A proline near the start of a helix, with an arginine and a pair of threonines close by, was the landmark of this binding site. The target was a LysR family transcriptional regulator from an unclassified Pseudomonas, possibly just one domain of it. All structures and binding effects here came from model predictions, so experiments might show something different.

Target sequence: MSQGPAATTLPPRSFGALKISSRQITLLNALGEFGNLRRAATAMHTTQPAASLLLQQLEERLGVRLFERLPRGMQPTLYGEVMIRYAQGALHEFEQAQAQIAELERGAMGRAPSAA

Starting binder, a 93-residue minibinder: NQFEKYYKEKQEAFNKHYKKFNKIMKSGDKSEETKKKLEKLRDEMDDDNTKILKKYKKLIAEEGLDDDDFEDVIDKAEEAAVILDKMIEEAID

The two are predicted to dock like this:
Amino acid sequence: MSQGPAATTLPPRSFGALKISSRQITLLNALGEFGNLRRAATAMHTTQPAASLLLQQLEERLGVRLFERLPRGMQPTLYGEVMIRYAQGALHEFEQAQAQIAELERGAMGRAPSAA
Amino acid sequence: NQFEKYYKEKQEAFNKHYKKFNKIMKSGDKSEETKKKLEKLRDEMDDDNTKILKKYKKLIAEEGLDDDDFEDVIDKAEEAAVILDKMIEEAID
Repeated sequence: MSQGPAATTLPPRSFGALKISSRQITLLNALGEFGNLRRAATAMHTTQPAASLLLQQLEERLGVRLFERLPRGMQPTLYGEVMIRYAQGALHEFEQAQAQIAELERGAMGRAPSAA
Repeated sequence: NQFEKYYKEKQEAFNKHYKKFNKIMKSGDKSEETKKKLEKLRDEMDDDNTKILKKYKKLIAEEGLDDDDFEDVIDKAEEAAVILDKMIEEAID
């Protein structure tokens, strides 16, 4: 470890206890898909101000910028790319759980036809 | 409390924005002038709603209330604004 005195700053806090809401996961996924805050807000059924605040709160909690605002829209930083992949993975796992629950329900209901 | 004040300010802003929307829509056309007025209203809504959000985020944080609770409150308080924003988007289209 050859980092000198300039590396005495502490790392960003709270990664081990990071609270990321389902709304923030949805926002990250939508921003990754659309690259546009207004389109992401529309997809989430919220307003652009609310989506902007939600992103700001996540960035403050992480201590890093996840996106850069550019004339053509929002571009993810390297940190943003990590968080988009996390969000996509989390949504995928949730969808897998929902599919498994649906399979269990079909098994339970497979013998209850509408005989009336 | 601060949540009730937040809801009240959001309702007042919605009433103001909706009144302006109805005034613009009384022309009843899809002219470029009407589109520009609607886009200006959408910008005003974004600005007003951002100011309200920042104000109450600060006040709620100063009272030590949980950020997660504020997220749920925002979703509820933004319902009317989402509807109006959608109406404006459809009218511009």

The binder met the target with its second and third helices. Helix 2 lay across that proline, P49, and the target's nearby A50 and L53, while helix 3 ran from the target's R61 and R23 toward H45, T46 and T47. Every substitution was made in the binder and judged against the current lead, initially the starting design.

## Design 1: E78H

E78H replaced a helix 3 glutamate that hydrogen-bonded to the target's T47. The prediction classed it as strongly affinity-reducing. The variant could not be placed on the target with any confidence, so there were no new contacts to interpret. A rigid imidazole may have been unable to meet the threonine as the glutamate had.

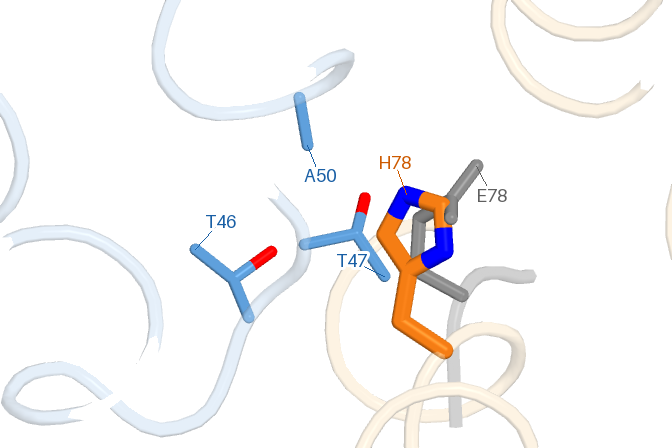
E78H near the target's T46, T47 and A50, with the old side chain in gray, the new one in orange and target residues in blue. The close-ups each come from a single predicted structure, whose polar contacts are dashed; some don't hold up in repeat predictions, and the text doesn't count them.

## Design 2: E71N

E71N changed a helix 3 glutamate that hydrogen-bonded to the target's S21 and rested against L54. Predicted affinity went up, and this became the current lead. N71 hydrogen-bonded to the target's Q57 instead. The binder's D67 also moved against Q57, nearing the like-charged E60 and losing its salt bridge to R61, while the binder's K57 lost touch with Q57. A short, neutral amide probably suited the glutamine well enough to outweigh those costs.

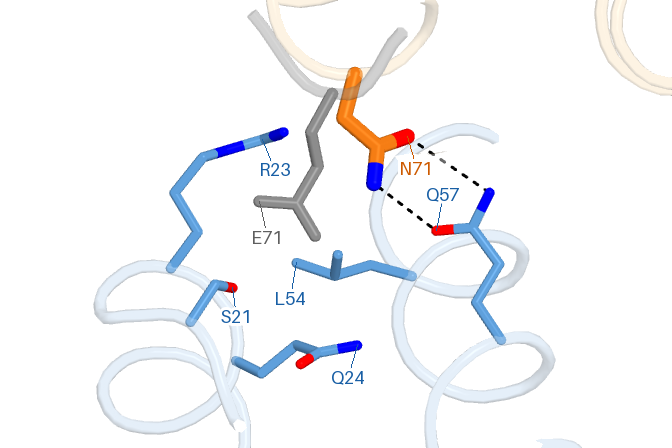
E71N with the target's S21, R23, Q24, L54 and Q57.

## Design 3: R42Q

R42Q removed a helix 2 arginine that lay against the target's R38, positive charge beside positive charge. Incorporating it reduced predicted affinity. Q42 still touched R38, but the salt bridge from the binder's K57 to the target's E60 disappeared, as did the contact from the binder's E78 to A50. Arginines can stack despite their charge, so the original pair may have helped seat the helix.

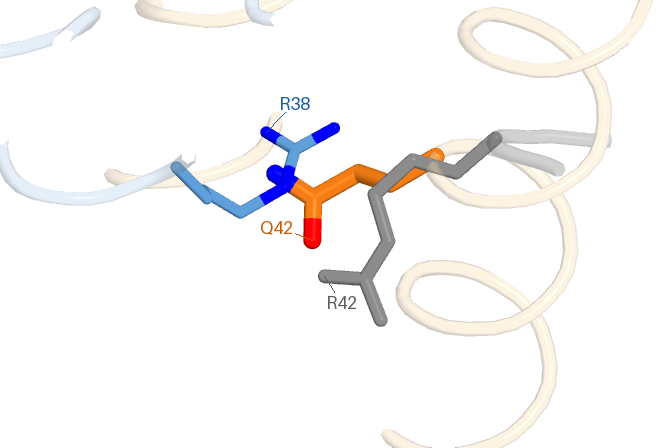
R42Q beside the target's R38.

## Design 4: V82A

V82A trimmed a helix 3 valine that sat against the target's H45 and T46. It came out affinity-neutral in the model, so the lead kept valine. A82 retained only the T46 contact. Elsewhere, helix 2 lost some contact with the target's P49 and L53, and the binder's D75 settled against R23. Touching H45 apparently contributed little.

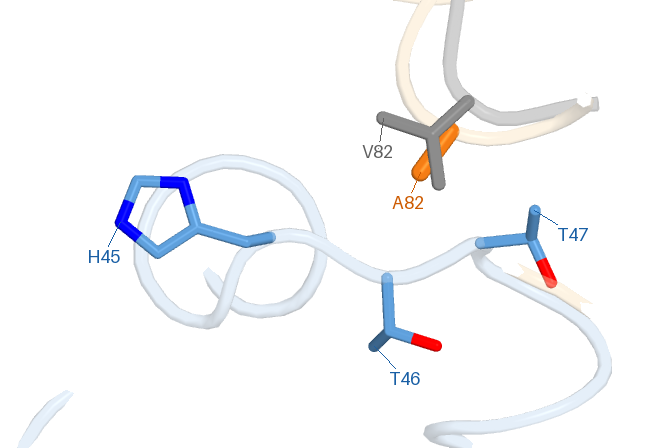
V82A with the target's H45, T46 and T47.

## Design 5: D46Y

D46Y replaced a helix 2 aspartate that formed a salt bridge with the target's R38 and touched P49. Predicted affinity fell sharply. The tyrosine lay against Q48 and P49, but the salt bridge was gone, and the binder's D85 lost its own bridge to R38. Extra aromatic surface seemed a poor trade for pairing that arginine's charge.

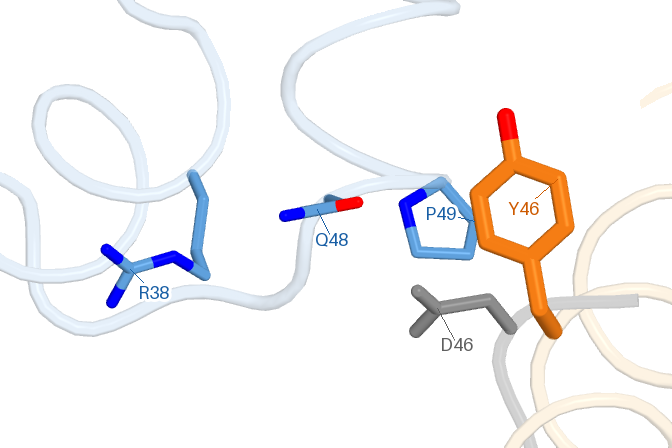
D46Y with the target's R38, Q48 and P49.

## Design 6: E78L

E78L altered the glutamate that, in the current lead, hydrogen-bonded to the target's T47 and nestled against both T47 and A50. The substitution greatly reduced modelled affinity. Leucine only grazed the target's T46, T47 and A50. Having no polar group, it could not replace the hydrogen bond, and it offered little hydrophobic contact in return.

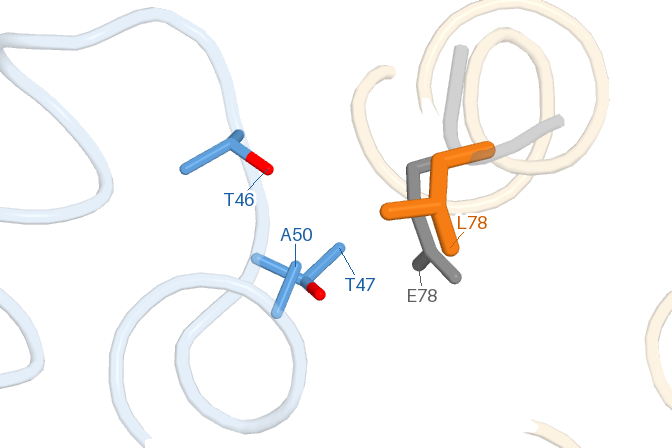
E78L with the target's T46, T47 and A50.

## Design 7: E78W

E78W put a large aromatic side chain in place of the same glutamate, with its hydrogen bond to the target's T47 and its contact with A50. The model classed it as strongly affinity-reducing. Tryptophan found no lasting contact with the target, and a new salt bridge from the binder's E89 to R38 did not compensate. There was probably no pocket here to receive the ring.

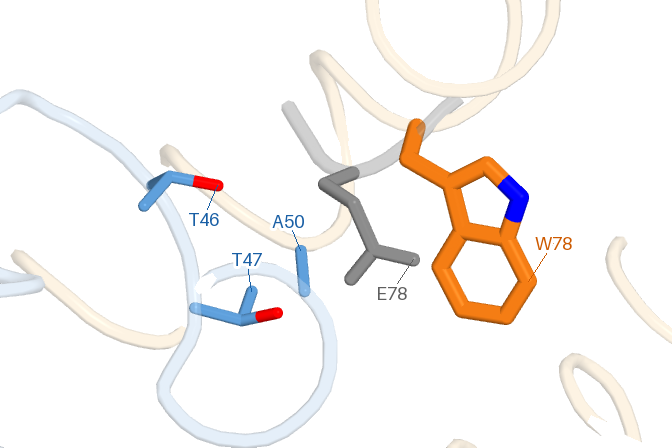
E78W with the target's T46, T47 and A50.

## Design 8: V82P

V82P exchanged the valine touching the target's H45 and T46 for proline. Predicted affinity dropped. P82 kept those contacts and added T47, so the contacts did not explain the loss. Since alanine had been tolerated, the likelier cause was the backbone: proline lacks the amide hydrogen needed within a helix and may have strained helix 3.

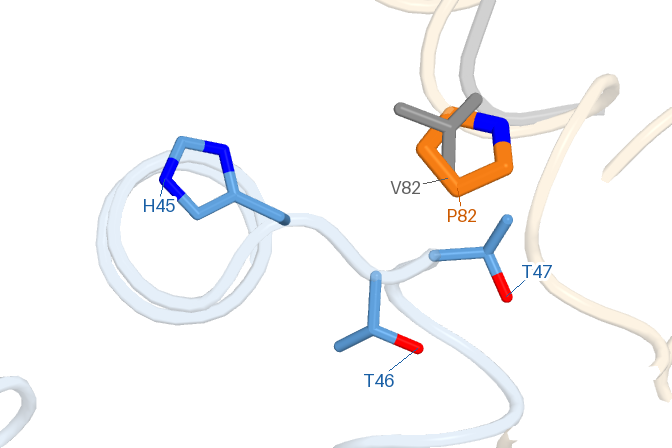
V82P with the target's H45, T46 and T47.

## Design 9: N71Q

N71Q added one methylene to the asparagine that hydrogen-bonded to the target's Q57. Incorporating it lowered computed affinity. Q71 merely brushed R23, L54 and Q57, and the binder's D67 also came away from Q57. Glutamine has the same reach as the original glutamate, and both fared worse than asparagine, which suggested that length mattered here and that removing the charge was not enough.

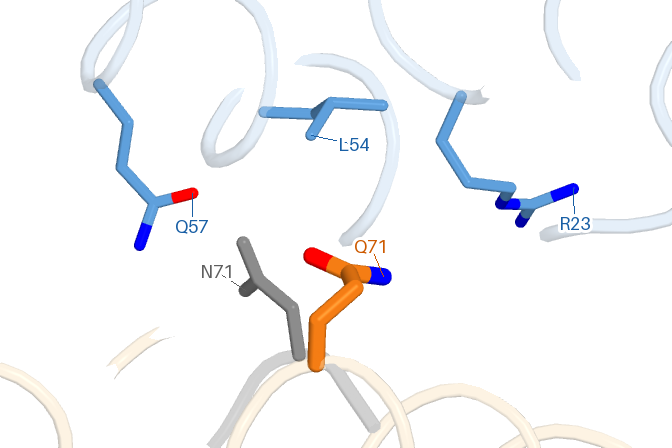
N71Q with the target's R23, L54 and Q57.

## Design 10: A81K

A81K placed a long, positive side chain on helix 3, where alanine had made only glancing contact with the target's T47. The predicted effect was strongly affinity-reducing, and the model found no reliable bound arrangement. Lysine may have crowded the target backbone around T47, though that could only be inferred. A residue with little contact can still matter by leaving room.

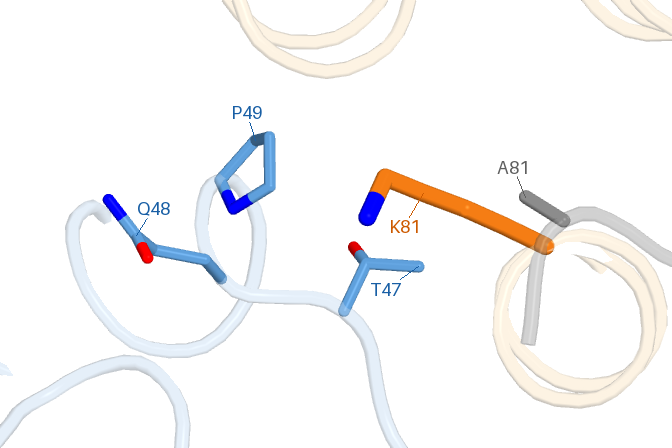
A81K laid onto the earlier design's pose, with the target's T47, Q48 and P49.

## Design 11: I74V

I74V shortened a helix 3 isoleucine that lightly touched the target's A50 and L53. Predicted affinity stayed about the same, and the lead was unchanged. Valine sat more firmly against A50, while helix 2 lost contacts with P49 and A50 and its salt bridge to E60. The gain and losses may have roughly cancelled.

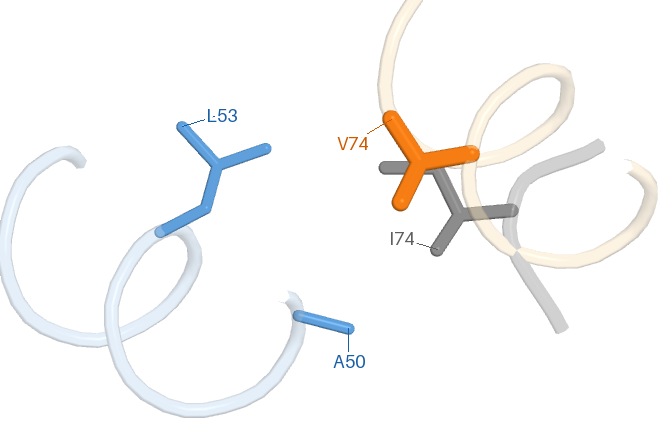
I74V with the target's A50 and L53.

## Design 12: D46T

D46T swapped the aspartate that paired with the target's R38 and touched P49 for a small, neutral residue. This cut predicted affinity substantially. The threonine kept the P49 contact but could not form the salt bridge, and the binder's D67 slipped off Q57. With both a large and a small neutral replacement faring badly, the missing negative charge was the simplest explanation.

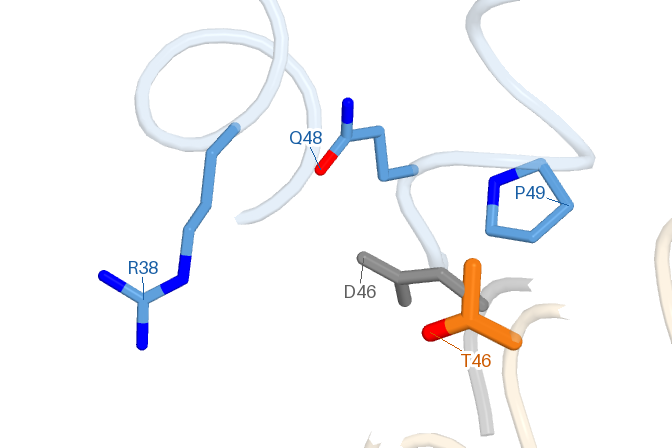
D46T with the target's R38, Q48 and P49.

## Design 13: K86Y

K86Y replaced a helix 3 lysine that had no consistent contact with the target. The computed result was affinity-reducing. Tyrosine only skimmed the target's T42 and H45, and the contacts offered no clear reason for the decline.

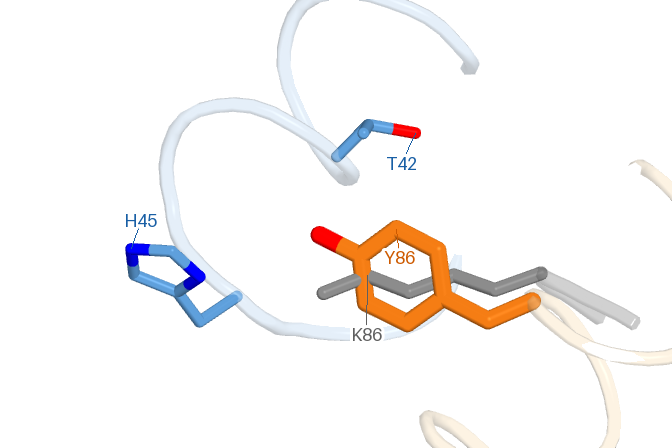
K86Y near the target's T42 and H45.

## Design 14: E78S

E78S put a small hydroxyl side chain in place of the glutamate that hydrogen-bonded to the target's T47 and touched A50. Predicted affinity went down, though less than with histidine, leucine or tryptophan. Serine hardly reached T47, and helix 2 lost its A50 contact and its E60 salt bridge. Serine probably fitted the space but filled too little of it.

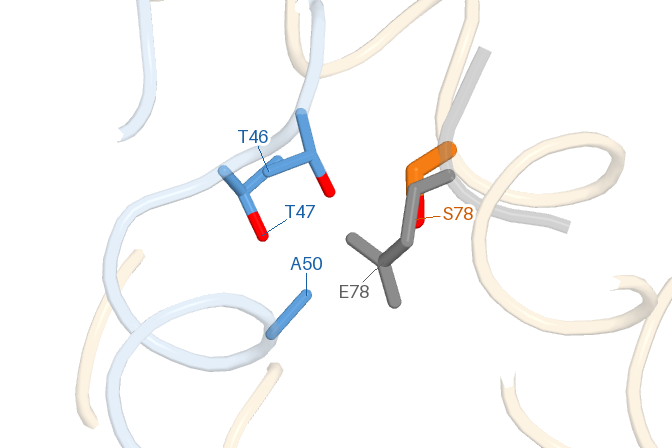
E78S with the target's T46, T47 and A50.

## Design 15: K57R

K57R changed a helix 2 lysine that lay against the target's L53 and formed a salt bridge with E60. Incorporating it boosted predicted affinity, making this the current lead, with E71N retained. Arginine kept both interactions. The binder's D67 gained a hydrogen bond to the target's Q57, while the binder's E78 lost contact with A50. The broader guanidinium group may have paired better with E60 and steadied the nearby polar contacts.

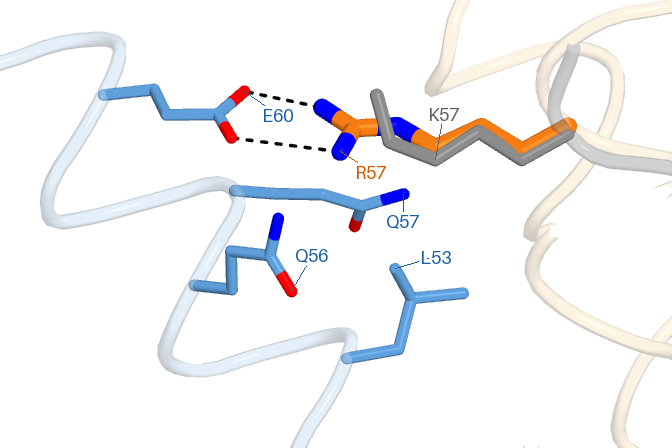
K57R with the target's L53, Q56, Q57 and E60.

## Design 16: E78T

E78T replaced the glutamate that, in the new lead, hydrogen-bonded to and rested against the target's T47. The model classed it as affinity-neutral, so glutamate stayed. Threonine remained snug against T47 without the hydrogen bond. Neither that bond nor the charge was therefore essential in this background. Close contact with T47 was the likelier requirement, since none of the poorer replacements had shown it, although they were tested in earlier leads.

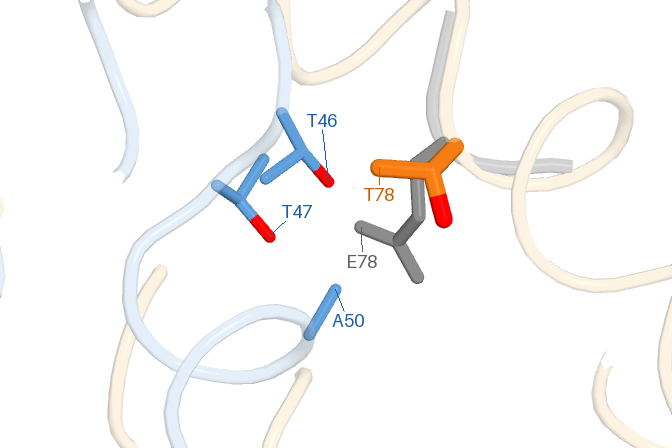
E78T with the target's T46, T47 and A50.

## Design 17: D46Y

D46Y was tried again, now alongside K57R, replacing the aspartate that paired with the target's R38 and touched P49. Predicted affinity fell, though less steeply than before. Tyrosine again lay against Q48 and P49, and this time the binder's E89 formed a salt bridge with R38. That pairing may have partly made up for the missing aspartate.

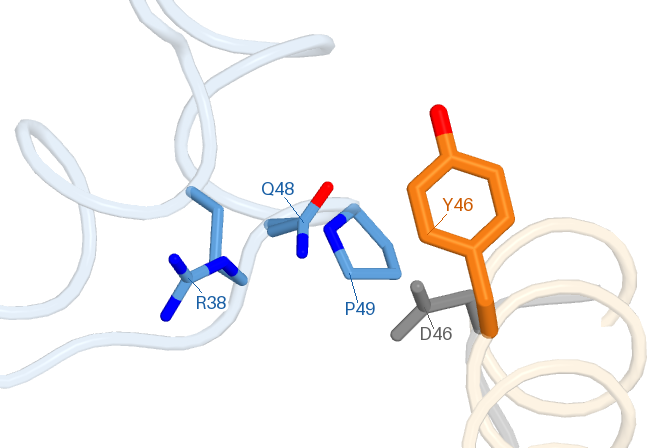
D46Y with the target's R38, Q48 and P49.

## What the predictions favored

The best design overall carried E71N and K57R. Its predicted binding was far better than that of the starting design, and its interface was modelled with confidence.

Final binder sequence: NQFEKYYKEKQEAFNKHYKKFNKIMKSGDKSEETKKKLEKLRDEMDDDNTKILKKYRKLIAEEGLDDDDFNDVIDKAEEAAVILDKMIEEAID

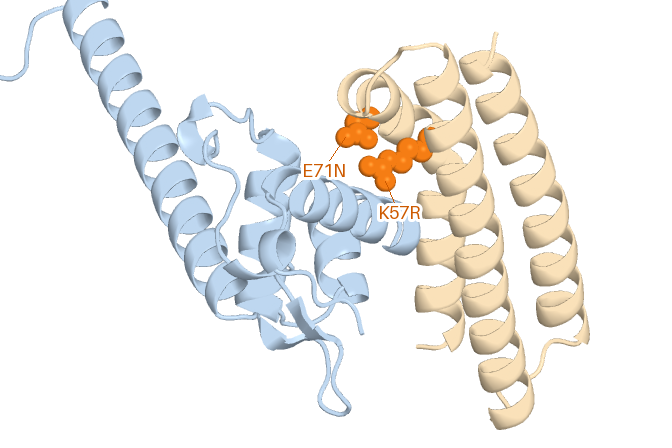
The whole final complex, with the target in pale blue, the binder in pale orange and the side chains that differ from the start as orange spheres.

The model favored a hydrophobic center ringed by well-fitted polar residues. In the center, the binder's L53 covered the target's P49, A50 and L53, helped by the binder's N49 and F70, while around it the binder's D68 and D75 paired with R61 and R23. None of these binder residues was substituted, so their importance rested on contacts alone.

Among the tested binder positions, the predictions favored aspartate at 46 and arginine at 42, both beside the target's R38. They preferred arginine at 57 opposite E60, and the short amide of asparagine at 71 opposite Q57. Position 78 needed close contact with T47, which glutamate or threonine supplied. Small hydrophobic residues sufficed at 74 (isoleucine or valine) and 82 (valine or alanine).

The choices to avoid, by these predictions, were neutral replacements at 42 or 46, longer side chains at 71, and rings, leucine or serine at 78. The model also disfavored lysine in place of the small alanine at 81, proline at 82 and tyrosine at 86.